# Substitutions in a minibinder designed against ribosomal protein YlxQ

The site on YlxQ, a ribosomal protein from Eubacteriales, posed a problem of mixed chemistry. Its helices presented leucine, alanine and valine beside lysine, arginine and asparagine, so a binder had to cover nonpolar surface while leaving polar groups access to water or a partner.

Target sequence: MVDSKISNLLGLAMRAGNIVSGEETCKKELKKSLYLVIVAEDASNNTKKVFSDKCSYYNVPLKFMGTKDALGHCIGKTSRATIGIKDKKLATVLLNCMNHIDICP

Starting minibinder, 75 residues: MEEYREVQAKLESLSPGKRIPYLQLLILMAELELQIKQREARRNDSPAARAKVAYYRALFRMYQRMMRRVERAQQ

Computed backbone of the complex, before any changes:
């Protein structure tokens, strides 16, 4: 389940060109161009481990949220295990929303 | 002033089809930040808290004005 405000941000960001999706693309972009990685909670254990290790190495925030189907739906795609955020301002807003999700109805 | 120039430069660098989605994103981000700052100010009113509310309100309004301009230019 993805909060409606976060879903809306992700959809707009995809149309604006500020999101990459898919495991291989996110791995390639992580080094210097990603400011946040979101991994589906139902992603495989291998996927979770790979991104946990890489995000730690490159000092990129990592959040686990939603399902593969929910993340794909947010950005107008089919099932997606990973989403990468290319914009620092957007990453900050998303993290703030995720930290306050229990306050949002 | 600096935020306006940065956004205007970004808009000019974007293809026409990307400009409205980009401004929609900025407007939503500013609206969410404004809501957060307003809640913080209600809990702990202070000059600093009021300044942050004023900043994000101004940013939200600025992005809306920029959006109206872009929309007119694309009609």
């Amino acid at each position: 389940m993805v909060d409606s405000k976060i879903s809306n941000l992700l959809g707009l960001a995809m149309r604006a060109g500020n999101i990459v999706s898919g495991e291989e693309t996110c791995k390639k972009e992580l080094k210097k161009s990603l400011y946040l990685v979101i991994v589906a909670e139902d992603a495989s254990n291998n996927t979770k481990k790979v991104f946990s290790d890489k995000c730690s190495y490159y000092n990129v925030p990592l959040k686990f949220m939603g399902t593969k189907d929910a993340l794909g739906h947010c950005i107008g795609k089919t099932s997606r295990a990973t989403i990468g955020i290319k914009d620092k301002k957007l990453a900050t807003v998303l993290l703030n929303c995720m930290n306050h999700i229990d306050i949002c109805p | 002033m600096e935020e306006y120039r940065e956004v205007q430069a970004k808009l000019e660098s974007l293809s026409p089809g990307k400009r409205i989605p980009y401004l929609q994103l900025l407007i939503l981000m500013a609206e969410l930040e404004l809501q957060i700052k307003q809640r913080e100010a209600r809990r702990n009113d202070s000059p600093a808290a009021r300044a942050k509310v004023a900043y994000y309100r101004a940013l939200f309004r600025m992005y809306q004005r920029m959006m109206r301009r872009v929309e007119r230019a694309q009609q």

All structures and outcomes were computed, and none was measured in an assay.

At the start, the binder's second helix made most of the contacts. Its K18, P21, Q24, L25 and L28 met the target between N8 and A16. Binder M29 and E33 faced the region around target V93, binder L32 spanned target K5, L9 and C97, and binder R39 reached target I103. From the first helix, binder E3 formed a salt bridge with target K89. Each trial introduced substitutions into the best binder so far, called the parent, and was judged against it.

## 1. P21A+L28I

P21A+L28I came out far behind in the prediction. In the parent, P21 rested against target R15 and A16, and L28 against target N8, L9 and L12. The variant could not be placed reliably on the target, and the loss could not be assigned to either substitution alone.

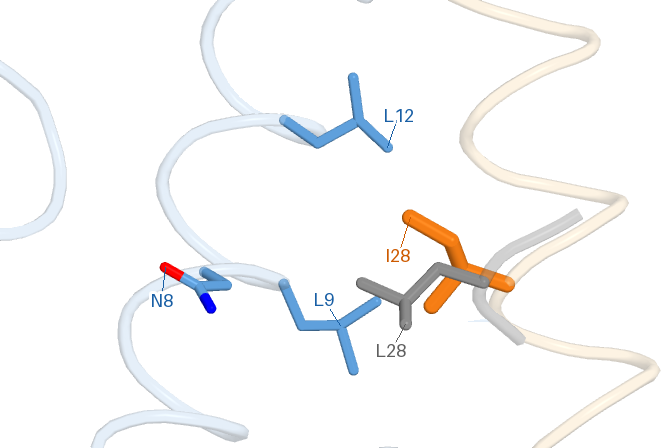
L28I with target N8, L9 and L12, showing the old side chain in gray, the new one in orange and target residues in blue. Throughout, dashed lines are the polar contacts of just the one model drawn; the description keeps to bonds found in a majority of the models.

## 2. Q35K

Q35K was expected to give a weaker binder. Binder Q35 had only grazed target K5, and the variant's binding geometry was uncertain. Repulsion between the two lysines was a possible cause.

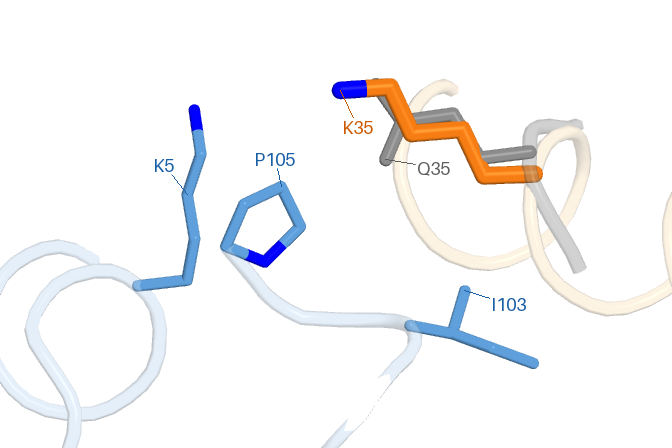
Q35K with target K5, I103 and P105.

## 3. L32F

L32F finished about level with the parent in the prediction and was not kept. Phenylalanine retained the leucine's contacts with target K5, L9 and C97 and added V93, while binder Q35 reached target P105. This part of the site apparently had room for a ring without rewarding it.

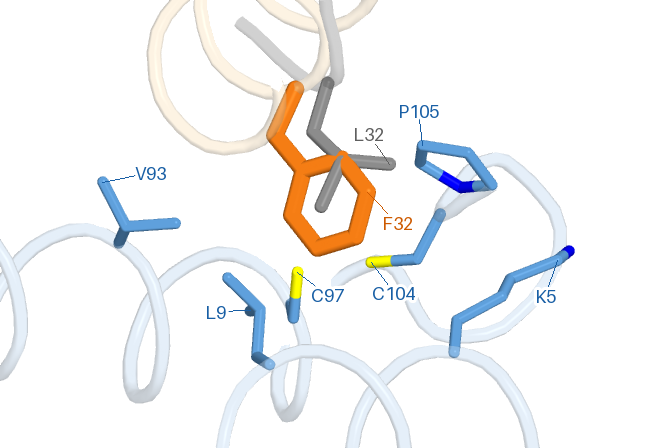
L32F among target K5, L9, V93, C97, C104 and P105.

## 4. G17E+E33N

G17E+E33N came out ahead in the prediction and became the parent. Binder position 17, in the second helix, had no persistent target contact before or after. Binder E33 had leaned on target V93 and hydrogen-bonded to N96, whereas N33 only brushed V93. The contacts did not explain the gain. Replacing a flexible glycine may have steadied the helix, but the two substitutions were not separated.

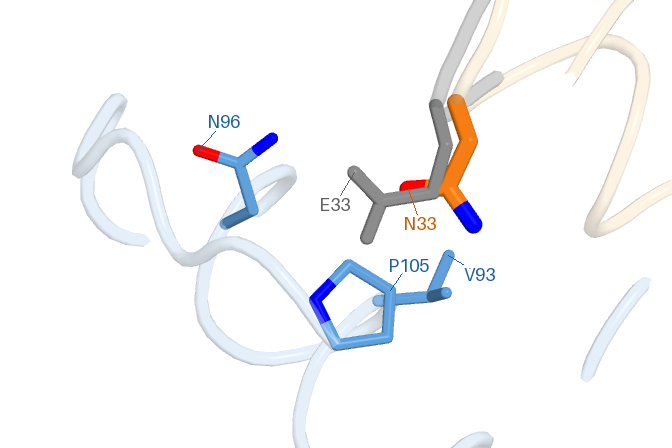
E33N with target V93, N96 and P105.

## 5. L28W

With L28W, a much weaker binder was expected. The leucine had fitted against target N8, L9 and L12, and no dependable complex emerged with tryptophan. The indole ring was probably too bulky for a position so close to the target helix.

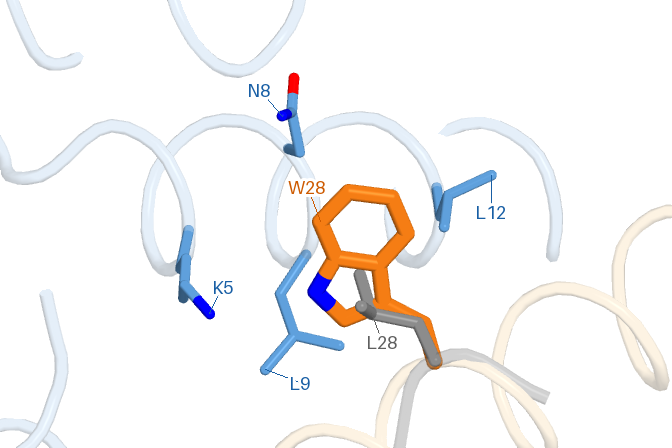
L28W beside target K5, N8, L9 and L12.

## 6. K37T

K37T fell behind the parent in the prediction. Neither residue held a lasting contact with the target, so the interface offered no explanation. Threonine branches at its β-carbon and favors helices less than lysine does, which may have unsettled the binder's second helix.

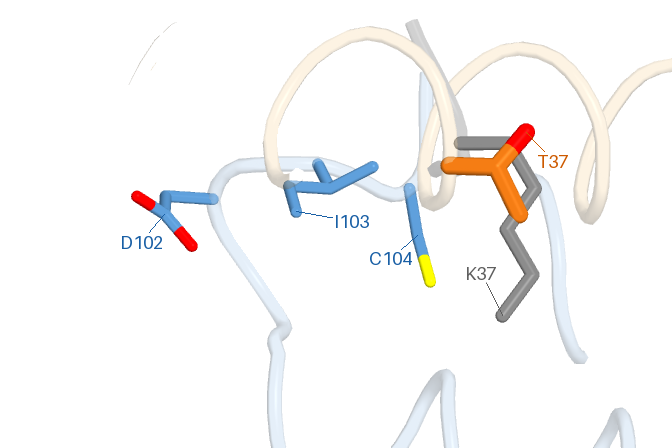
K37T with target D102, I103 and C104.

## 7. M29L

The M29L variant was expected to bind more weakly. Leucine kept the methionine's contacts with target L90 and V93 and added L9 and K89, but binder L28 lost target N8. The branched side chain may have fitted less easily than flexible methionine, nudging the helix even as it touched more residues.

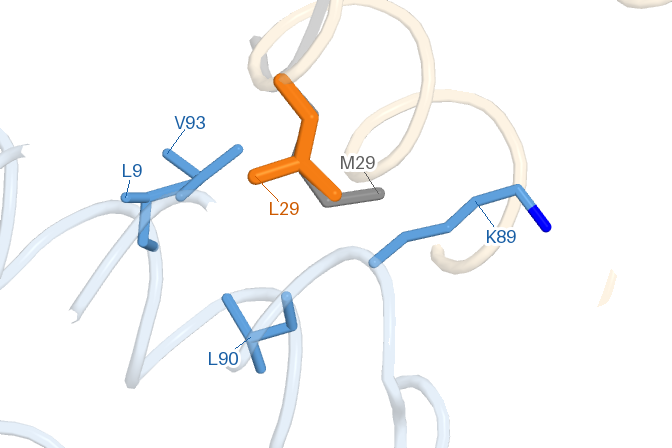
M29L among target L9, K89, L90 and V93.

## 8. Y22F

Y22F put the design far behind in the prediction. Binder Y22 had made only glancing contact with target A16, yet removing its hydroxyl left the binder without a reliable placement. This suggested a role for the hydroxyl that the target contacts did not reveal.

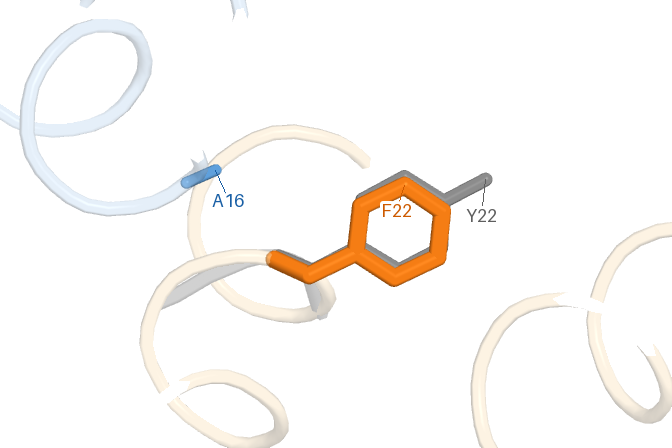
Y22F near target A16, with the variant laid onto the parent's pose.

## 9. L28S

L28S left predicted binding essentially unchanged, and the parent was retained. Serine only skimmed target N8, L9 and L12, where leucine had sat closely, and binder L32 lost target K5 and L9. The leucine's nonpolar contacts at position 28 therefore seemed dispensable, since the position tolerated a small side chain far better than tryptophan.

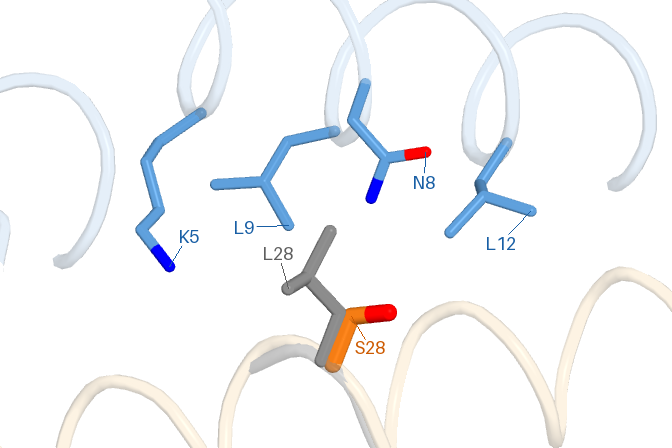
L28S beside target K5, N8, L9 and L12.

## 10. L25F

L25F came out behind in the prediction. Binder L25 had nestled against target L12 and A13. With phenylalanine the binder took a different pose, the ring meeting target L9, V93, C97 and P105. The original space may have suited leucine but been too tight for an aromatic ring.

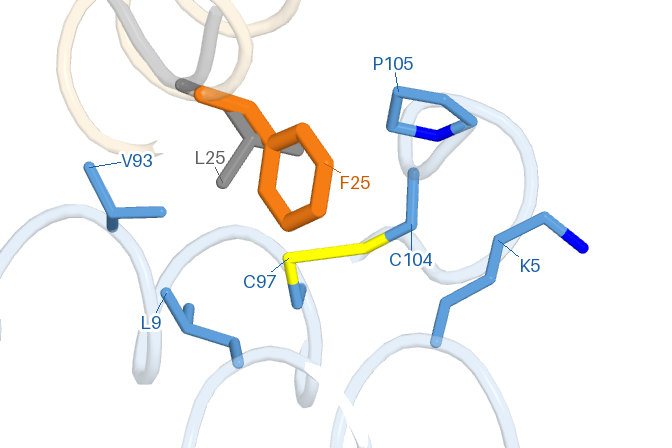
L25F with target K5, L9, V93, C97, C104 and P105, the parent laid onto the new pose.

## 11. Y22E+Q24Y

Y22E+Q24Y was expected to yield a much weaker binder. In the parent, Y22 lay at the fringe of target A16 and Q24 rested on target L12, while the variant had no well-defined arrangement. Losing one tyrosine or crowding target L12 with another could each have contributed.

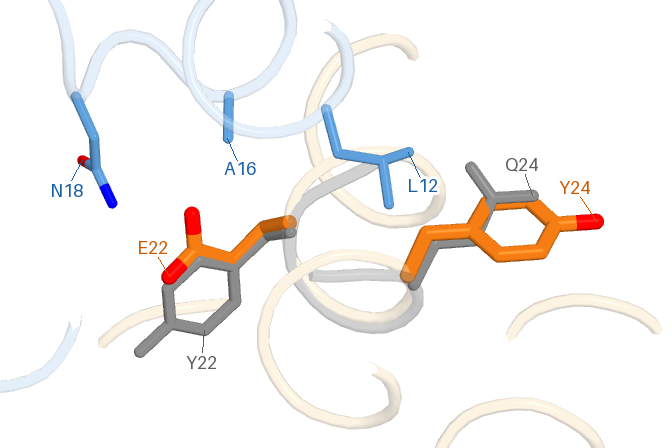
Y22E+Q24Y with target L12, A16 and N18, the variant laid onto the parent's pose.

## 12. K18S

K18S trailed the parent in the prediction. Binder K18 had lightly touched target R15 and A16, and serine kept only a faint contact with R15. The lysine's reach or charge may have mattered, although such marginal contacts were thin evidence.

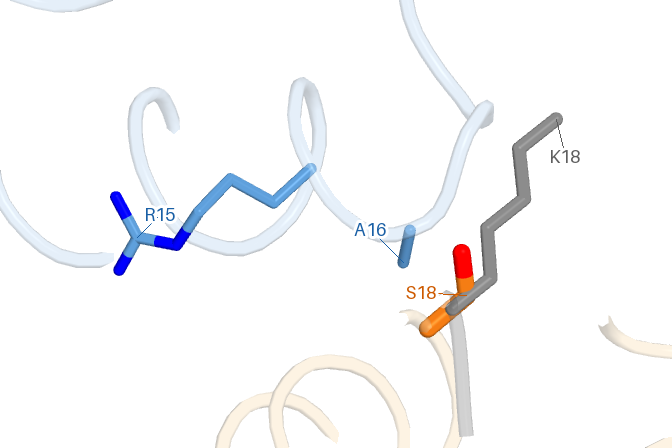
K18S beside target R15 and A16.

## 13. I27T

I27T was expected to make a stronger binder and was carried forward with G17E+E33N. Although position 27 lay in the second helix, neither side chain engaged the target consistently. The benefit was presumably indirect, perhaps from removing nonpolar surface that the interface did not use.

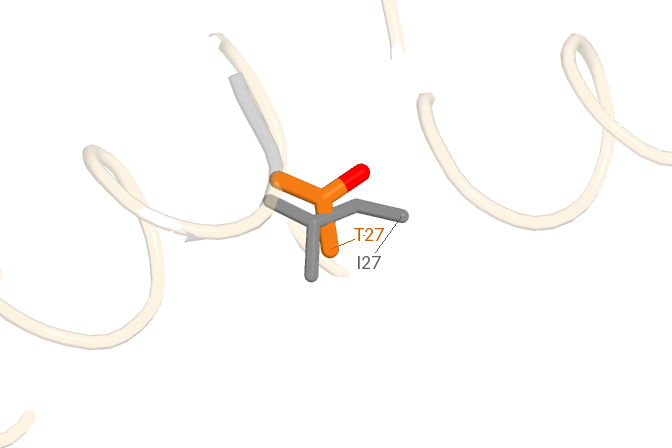
I27T, with no target residue close enough to be drawn.

## 14. L25A

L25A dropped far behind the new parent in the prediction. Leucine had contacted target L12, A13 and L90, whereas alanine scarcely reached L9 and L12. Binder L32 also lost target L9. A new salt bridge from binder E6 to target K89 did not compensate, nor did contacts from binder K18 and M29 to target G17 and L9, respectively. Together with L25F, this suggested a space sized for leucine.

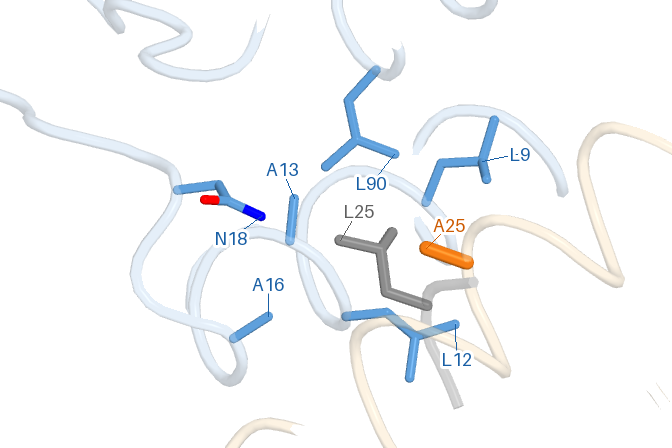
L25A among target L9, L12, A13, A16, N18 and L90.

## 15. K18Y+Y22V

For K18Y+Y22V, much weaker binding was predicted. In the parent, K18 grazed target R15 and A16, and Y22 now lay against A16. The variant adopted another pose, with Y18 on target H100 and I103 and V22 on I103. Either substitution, or both, might have dislodged this end of the helix.

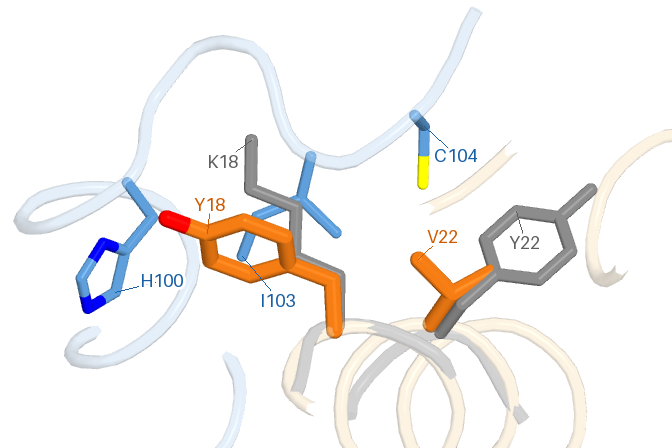
K18Y+Y22V with target H100, I103 and C104, the parent laid onto the new pose.

## 16. L28V

L28V came out behind the parent in the prediction. Valine held target L9 and L12 but lost N8, while binder R39 gained target I103. Because serine had been tolerated here in an earlier parent, smaller size alone was an unlikely cause. Valine's β-branching may have suited the helix poorly, a reading also compatible with the isoleucine in trial 1.

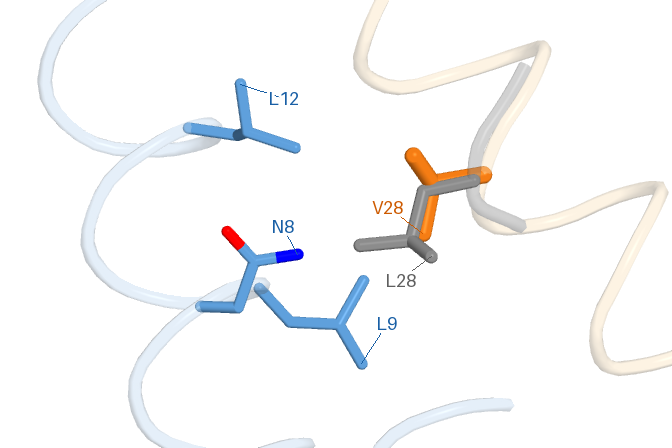
L28V beside target N8, L9 and L12.

## 17. K18M

K18M was expected to be a much weaker binder. Methionine settled onto target A16, replacing the lysine's light contacts with R15 and A16. Binder P21 lost target A16, and binder R39 gained target I103. Methionine approximates lysine's length without its charge, so this result and K18S suggested that the charged tip mattered, though the contacts did not show why.

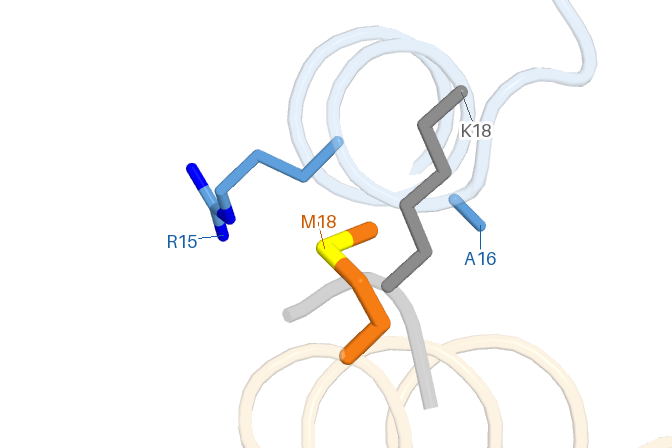
K18M beside target R15 and A16.

## 18. L25F+Q35N

L25F+Q35N ended far behind in the prediction. The pose changed, and binder position 25 exchanged target L12, A13 and L90 for L9, V93, C97, C104 and P105. Binder Q35 had brushed target I103, whereas N35 had no regular partner. The shift resembled that with L25F alone, but the parent differed, so the larger loss could not be attributed solely to Q35N.

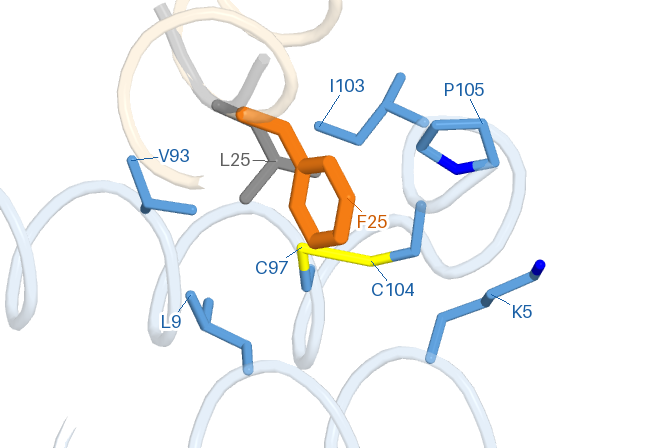
L25F with target K5, L9, V93, C97, I103, C104 and P105, the parent laid onto the new pose.

## 19. I36E

I36E moved ahead in the prediction and was kept. Binder I36 had rested on target I103, and glutamate gave up that contact without forming another stable one. The contacts left the gain unexplained. Glutamate may have favored the helix, or removed a nonpolar patch that encouraged competing poses.

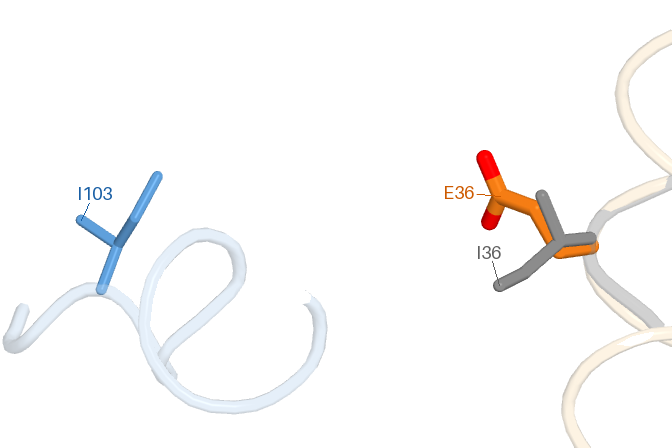
I36E with target I103.

## The resulting design and the preferences of the site

The best design carried G17E+I27T+E33N+I36E. It came out far ahead of the starting design in the prediction, with a confidently modelled interface.

Final sequence: MEEYREVQAKLESLSPEKRIPYLQLLTLMAELNLQEKQREARRNDSPAARAKVAYYRALFRMYQRMMRRVERAQQ

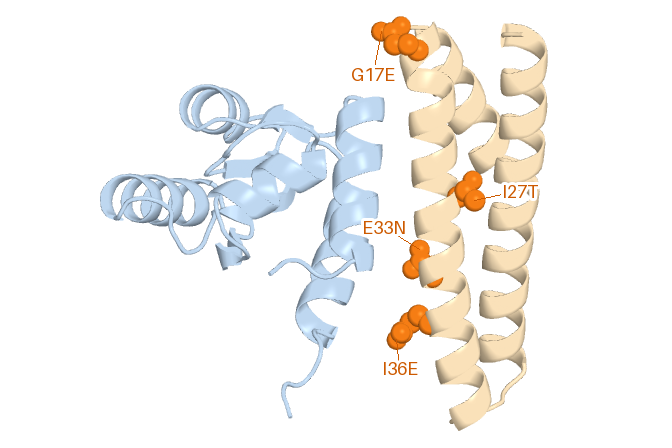
The final complex, with the target in pale blue, the binder in pale orange and side chains that differ from the start as orange spheres.

The predictions favored a binder helix with a largely aliphatic face. Leucine was preferred to both alanine and phenylalanine at position 25, where it finally met target L12, A13, N18 and L90. Methionine was preferred to leucine at position 29, against target L90 and V93. Binder L28 covered target N8, L9 and L12 but could be serine, and binder L32 covered target K5 and L9 but could be phenylalanine.

Around target A16, the predictions favored keeping binder K18 and Y22, since even methionine and phenylalanine, respectively, carried large penalties. Binder P21 on target R15 and A16, binder Q24 on target L12, and the salt bridge from binder E3 to target K89 completed the interface, although none was tested alone.

The predicted gains came with polar or acidic residues outside this central face, at positions 27 and 36 and jointly at 17 and 33. The predictions disfavored resizing position 25, placing tryptophan or valine at 28, removing the charge at 18 or the hydroxyl at 22, and introducing lysine at 35 or threonine at 37.